# Reshaping a minibinder for a UPF0033 protein

Our target was a UPF0033 domain-containing protein from unclassified Candidatus Rokubacteria.

Target sequence: MPLGTDRKIDCLGLFCPVPILRVRDAMRQMQPGQVLEMISDDPASPADMQGWAARSGHELLEIDRTGAAFRFVVRKSR

Starting minibinder: SSRLHREMARKALDILKNAPVSSVADAIEQANRRNRDEVLAFYAPKFKEMGFEVSPSELEFFAFFAMRGDLHMLFRGELEEAWRKRLQ

This is the structural model for those sequences.
């Protein structure tokens, strides 16, 4: 059951590492268990988000492609 | 500004100057082995210029992300536009 997103950030037109840094900053304002959605059209974002989630311990729940963009859903871990 | 962004891209390639580079992944691997400190020193002040605080414990991670992105943009001829957008 999706819980809905607690934070959404639009990173269209931005390039690595800016989308990932914006996700990091948004997550710092969130509580464990909350969910962030980020939209990006940078081809590097899927690999960057996978690497960042692995390093930070946050859960990358979804990577969806919508046209030329990617949608990422990440849950802040405890 | 566009001159500065071209110098940043050239600096990244100069860090790898003696390695034939056929892919971004190869360039990153070689930079990590041979030019790690130089990559970190190049990118550290740039994060602040972009409006982000990056702690010492995060620097290596984000510096190599930035370099990977820059190399992709360089190989596609888009590096100047990418840096222009990062600094908006």
């Amino acid at each position: 059951m999706p819980l809905g997103t607690d934070r959404k950030i639009d990173c269209l037109g931005l390039f690595c590492p800016v989308p990932i840094l914006r996700v990091r900053d948004a997550m710092r304002q969130m509580q464990p268990g909350q969910v962030l959605e980020m939209i990006s059209d940078d081809p590097a974002s899927p690999a960057d988000m996978q690497g960042w989630a692995a390093r930070s311990g946050h859960e990358l729940l979804e990577i969806d492609r919508t046209g030329a963009a990617f949608r990422f859903v990440v849950r802040k871990s405890r | 500004s566009s001159r500065l962004h071209r110098e940043m891209a050239r600096k990244a390639l100069d860090i790898l100057k003696n390695a034939p580079v056929s892919s971004v992944a190869d360039a990153i691997e070689q930079a990590n082995r041979r030019n790690r400190d130089e990559v970190l020193a190049f990118y550290a002040p740039k994060f602040k210029e972009m409006g982000f605080e990056v702690s010492p414990s995060e620097l290596e991670f984000f510096a190599f992300f930035a370099m990977r992105g820059d190399l992709h943009m360089l190989f596609r001829g888009e590096l100047e536009e990418a840096w222009r957008k990062r600094l908006q």

All structures and outcomes here were computed, and none was measured experimentally.

## 1. Positions 62 and 69

We began with F to Q at binder position 62 and G to S at 69, which made for a far worse predicted binder. F62, in helix 3, had rested against the target's I20, L21 and R24, while G69 had no steady contact. The mutant had no reliable pose. Polar glutamine probably suited that greasy patch poorly, though serine may have contributed. The starting design remained the template, our best so far.

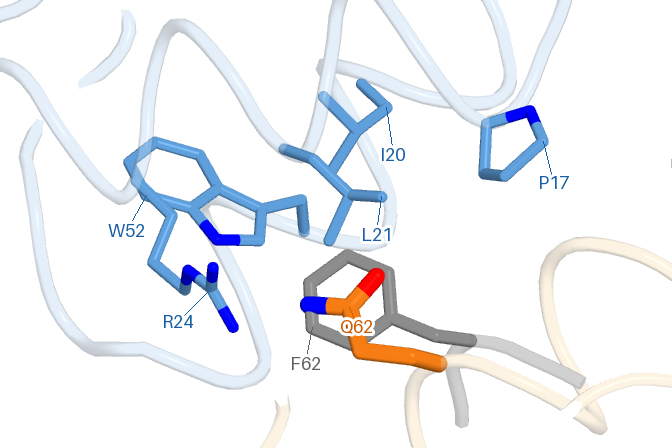
F to Q at 62, with the old side chain gray, the new one orange, and target residues including I20, L21 and R24 blue. In every panel, a dashed line is a polar contact in that particular model; some don't hold up in repeat predictions, and the text doesn't count them.

## 2. Positions 53, 58 and 86

With E to D at 53, E to M at 58 and R to Y at 86, estimated affinity was far below the template's. No convincing complex emerged. The binder's E58 had formed salt bridges with target R24 and R28, which neutral methionine could not replace. That was the likeliest cause, since E53 bonded through its backbone and R86 had no regular partner.

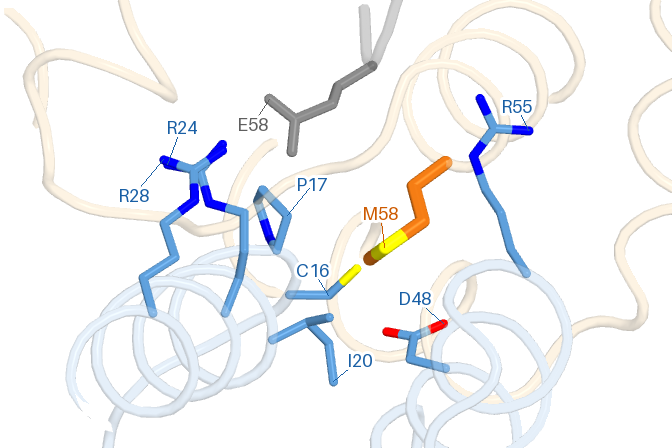
E to M at 58, laid onto the template's pose, near target R24 and R28.

## 3. Positions 54, 58 and 62

For V to T at 54, E to D at 58 and F to H at 62, the prediction flagged a large affinity loss. The pose became uncertain. The binder's V54 had only grazed the target, so suspicion fell on the others: aspartate kept the charge but shortened the reach toward the target's arginines, and histidine brought a smaller, more polar ring.

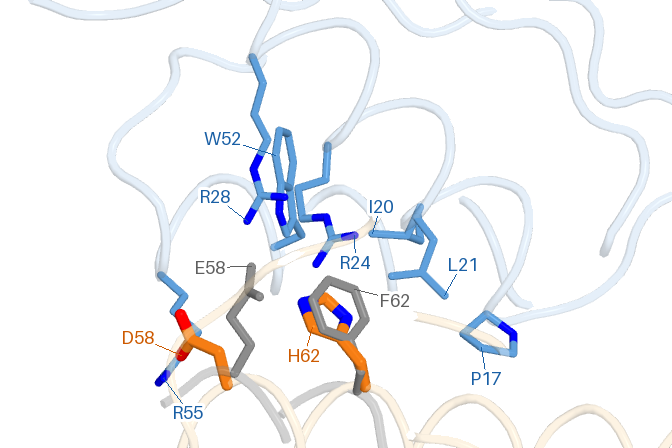
F to H at 62 and E to D at 58, laid onto the template's pose, with target I20, L21, R24 and R28.

## 4. Positions 54 and 62

When V became Y at 54 and F became M at 62, predicted binding dropped steeply. Again there was no dependable pose. Methionine was hydrophobic but lacked a flat ring to lay against target I20 and L21. Alternatively, tyrosine may have crowded the loop where valine had brushed target L21 and R24.

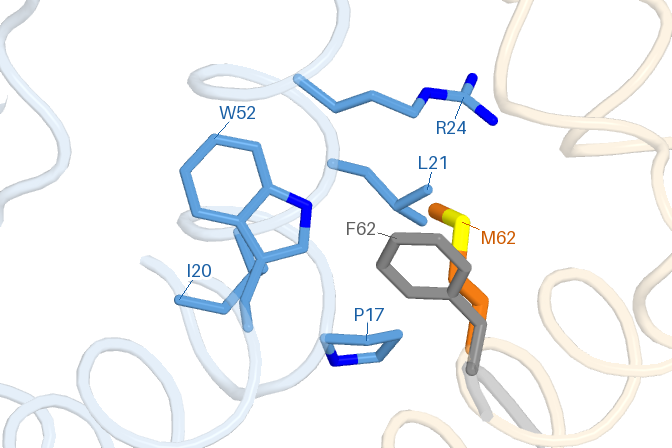
F to M at 62, laid onto the template's pose, beside target I20, L21 and R24.

## 5. Positions 76 and 82

The mutant with R to Q at 76 and A to F at 82 badly underperformed the template in modelled binding. Neither helix 3 residue had steadily touched the target, so the contacts did not explain why a trustworthy pose vanished. Keep that in mind whenever it seems easy to blame an interface substitution.

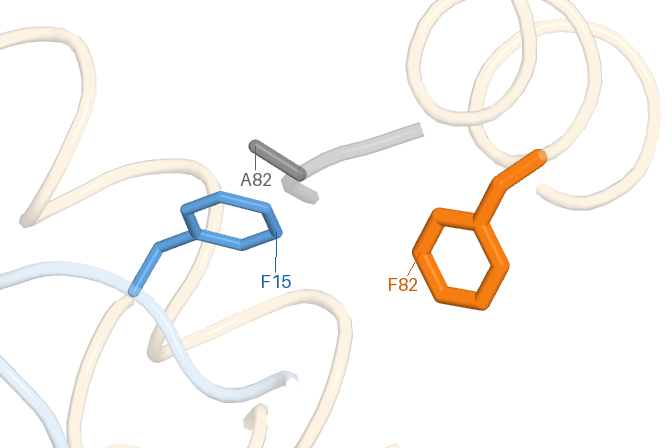
A to F at 82, laid onto the template's pose, with target F15.

## 6. Positions 52, 62 and 73

Together, F to W at 52, F to Y at 62 and M to Y at 73 made for a worse predicted binder. In the binder's loop, F52 had covered target V18, L21 and R22; tryptophan let go of R22. Y62 kept the old packing and added both packing and a hydrogen bond with the target's W52, which binder F65 now met too. Position 73 stayed out of contact.

Elsewhere, binder S57 lost its backbone hydrogen bond to target R55, and binder E58 its packing against R24. Perhaps the bulkier loop residue had shifted the fit.

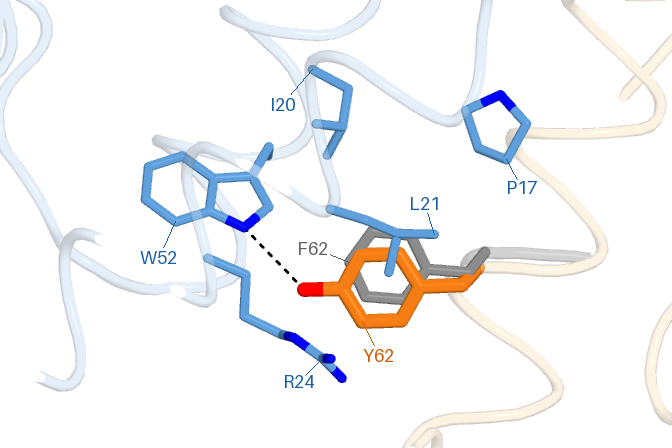
F to Y at 62, with target I20, L21, R24 and W52.

## 7. Positions 53, 62 and 72

With E to D at 53, F to Y at 62 and H to L at 72, estimated affinity was higher than the template's. The binder's D53 preserved the backbone hydrogen bond to target R24, and position 72 had no steady contact before or after. Y62 again packed against and hydrogen-bonded to target W52, and F65 again reached that residue, this time without the previous mutant's losses.

Tyrosine plausibly helped by keeping the ring and adding a hydroxyl, although it was never tested alone. All three substitutions entered the template.

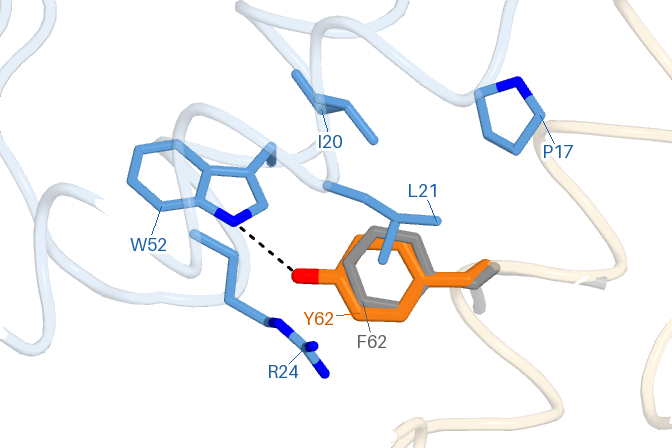
F to Y at 62, among target P17, I20, L21, R24 and W52.

## 8. Positions 52, 61 and 68

For F to I at 52, F to W at 61 and R to W at 68, the model flagged a severe affinity loss. It could not place the binder confidently. Isoleucine removed the loop's ring, tryptophan enlarged the residue lying against target W52 and R55, and replacing R68 removed the charge paired with target D48. Any of these could have mattered.

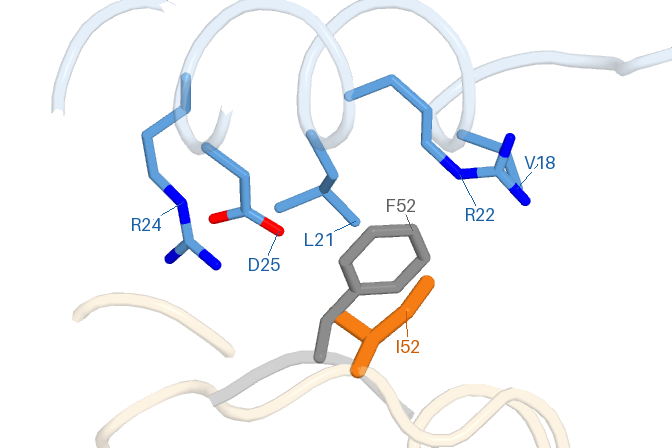
F to I at 52, with target V18, L21 and R22.

## 9. Positions 47 and 52

On changing F to M at 47 and F to A at 52, computed binding fell sharply. No credible pose remained. The binder's F47, in helix 2, had lain against target P17 and L21, so both rings had shared L21. Removing them together probably left that hydrophobic patch poorly covered.

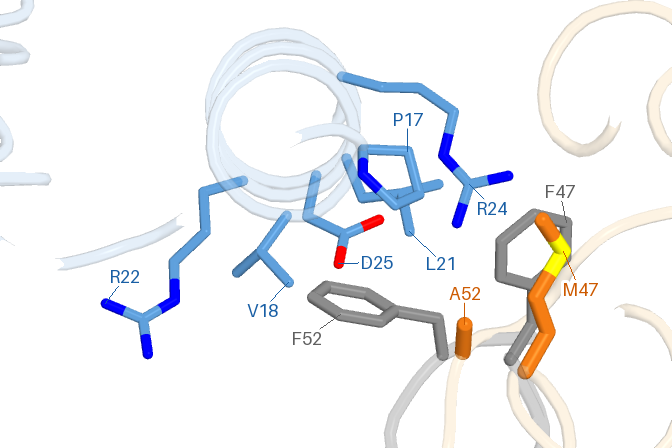
F to A at 52 and F to M at 47, with target P17, V18, L21 and R22.

## 10. Positions 47, 52 and 66

The mutant carrying F to L at both 47 and 52, plus A to L at 66, trailed the template badly in predicted binding. Its placement was unresolved. Leucines preserved greasiness but perhaps not the rings' broad surfaces, and the binder's small A66 had sat against target P17, where extra bulk might not fit.

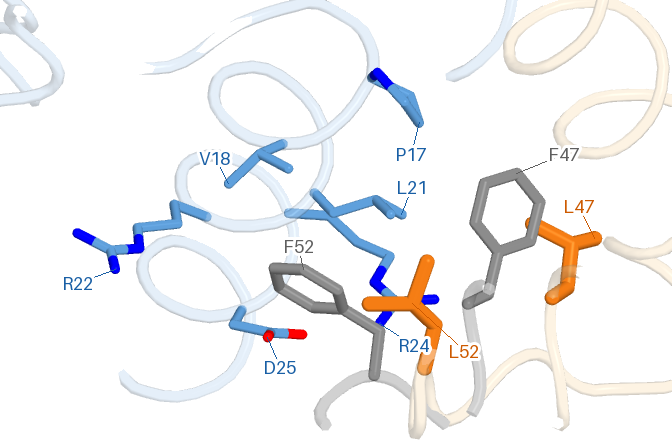
F to L at 47 and 52, with target P17, V18 and L21.

## 11. Positions 47, 61 and 66

Combining F to Y at 47, F to L at 61 and A to V at 66 made for a much worse predicted binder. There was no reliable complex to inspect. A hydroxyl and a branched side chain may have disturbed the packing around target P17, while leucine offered target W52 and R55 no aromatic face.

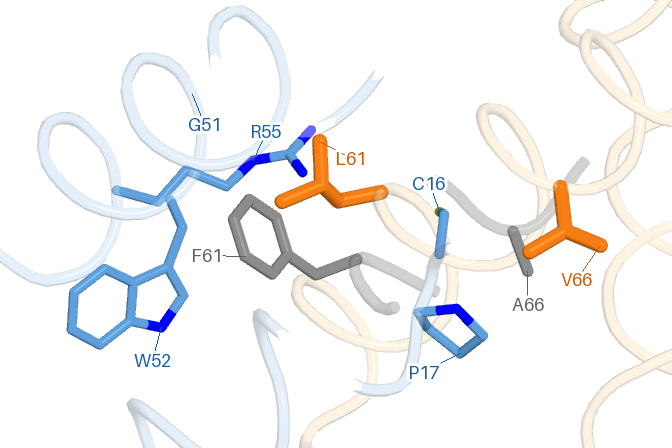
F to L at 61 and A to V at 66, with target P17, W52 and R55.

## 12. Positions 54, 61 and 69

With V to E at 54, F to D at 61 and G to V at 69, estimated affinity lay far below the template's. The pose was again doubtful. One acid arrived near target L21, another replaced the ring against target W52, and valine added bulk where glycine had skimmed target C16. We could not separate these effects.

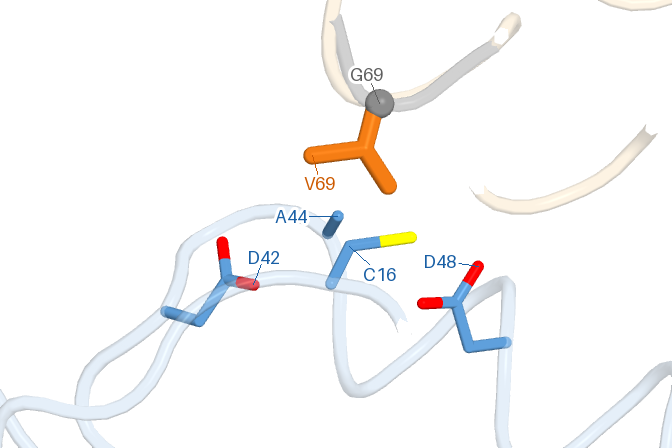
G to V at 69, laid onto the template's pose, with target C16 and D48.

## 13. Positions 52 and 61

For F to L at 52 and F to D at 61, the prediction flagged a large drop in affinity. Here we had a pose to read. The binder's L52 held target V18 and L21 but lost R22. Its D61 traded packing against target W52 and R55 for a salt bridge with R55, which binder E29 also engaged. Target L21 gained binder V54 but lost F47. Apparently, new charge pairs could not repay the lost aromatic packing.

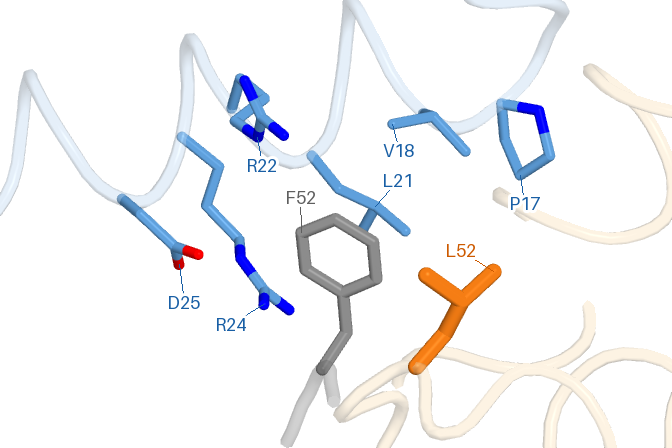
F to L at 52, beside target V18, L21 and R22.

## 14. Positions 52 and 66

When F became Y at 52 and A became V at 66, modelled binding went down a long way. The binder's Y52 kept target L21 and R22 but lost V18, while V66 still met target P17. The contact change looked modest for such a fall. An unsuitable hydroxyl or a crowded valine might have been responsible.

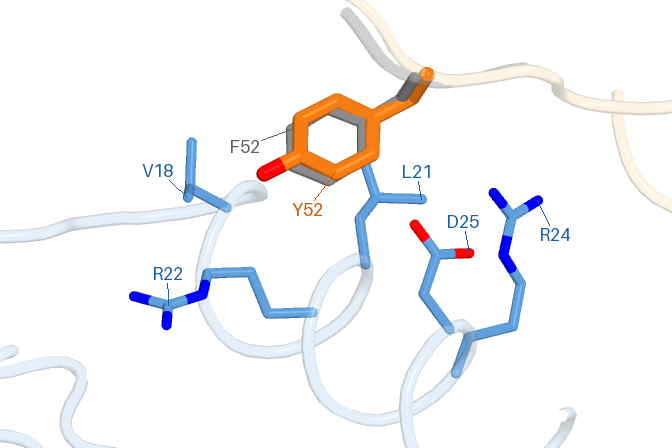
F to Y at 52, with target V18, L21 and R22.

## 15. Positions 65 and 72

The mutant with F to A at 65 and L to Y at 72 outperformed the template in predicted binding. The binder's F65 had spanned target I20, D48, G51 and W52, whereas alanine only brushed C16, P17 and I20. Meanwhile, binder F61 gained packing against target I20, so removing one ring may have let its neighbour settle in. Y72 made no steady contact, but an indirect contribution remained possible. Both substitutions joined the template.

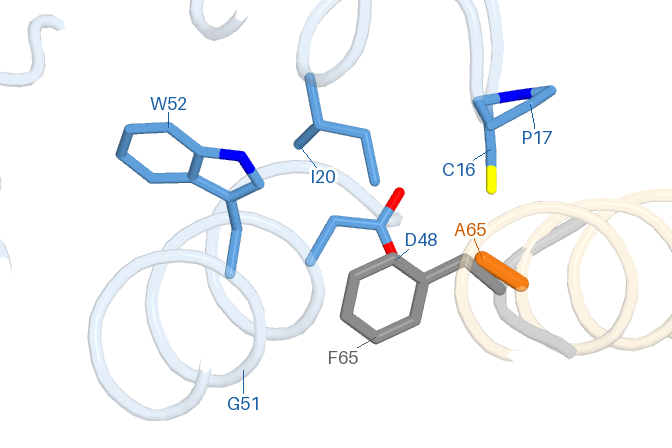
F to A at 65, with target I20, D48, G51 and W52.

## 16. Positions 49, 55 and 57

Making E to R at 49, S to A at 55 and S to D at 57 left predicted binding essentially unchanged. Binder positions 49 and 55 had no steady contacts either way. Position 57 still bonded to target R55 through the backbone, which probably explained its tolerance. We kept the template.

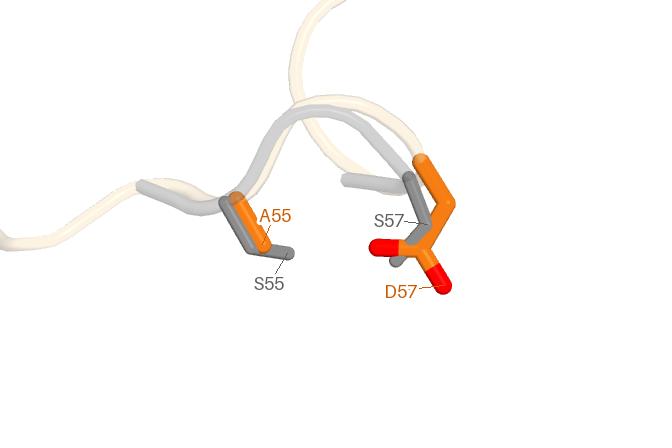
S to D at 57 and S to A at 55, with no target residue close enough to draw.

## 17. Positions 55 and 81

With S to A at 55 and E to R at 81, estimated affinity was close to the template's. Neither binder position engaged the target steadily, before or after, consistent with that indifference. The template stood.

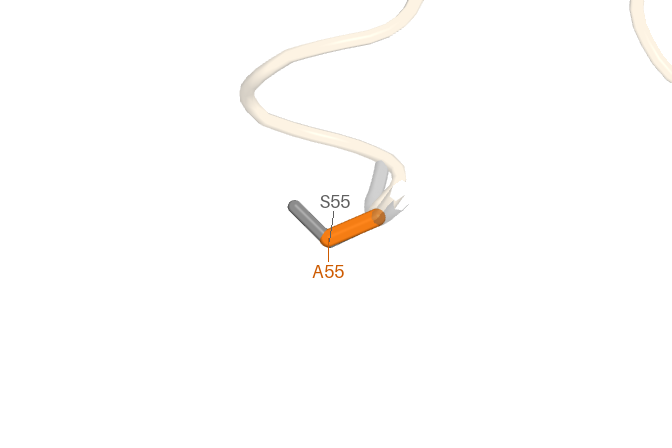
S to A at 55, with no target residue near enough to show.

## What the predictions favored

The best design was mutant 15, carrying D53, Y62, A65 and Y72. Its modelled interface was confident, and its predicted binding far better than the start's.

Final sequence: SSRLHREMARKALDILKNAPVSSVADAIEQANRRNRDEVLAFYAPKFKEMGFDVSPSELEFYAFAAMRGDLYMLFRGELEEAWRKRLQ

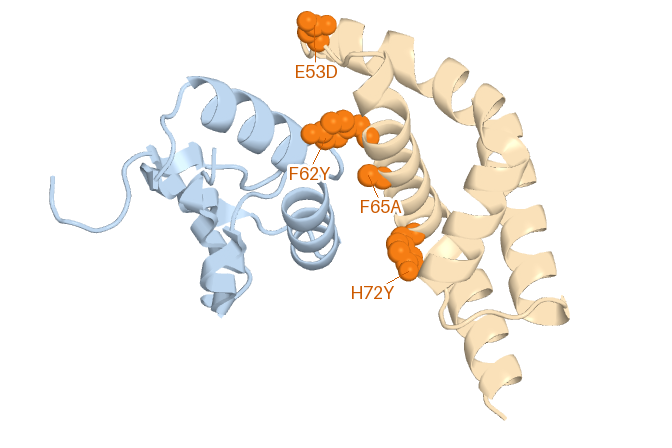
The final complex, with the target pale blue, the binder pale orange and side chains differing from the start as orange spheres.

So what did this target want? The predictions favored an aromatic core: binder F47 and F52 around target P17, V18 and L21, F61 against I20, W52 and R55, and Y62 covering I20 and L21 while hydrogen-bonding to W52. Beside those rings they favored small residues, with alanine at 65 and 66 and glycine at 69. Charged partners completed the interface, binder E58 pairing with target R24 and R28, and binder R68 with target D48. Binder positions 53 and 57 bonded through the backbone and tolerated aspartate.

Because substitutions always came in groups, the warnings remained inferences. The predictions argued against replacing F47, F52 or F61, giving up a six-membered ring at 62, enlarging 66 or 69, and disturbing the salt bridges at 58 and 68.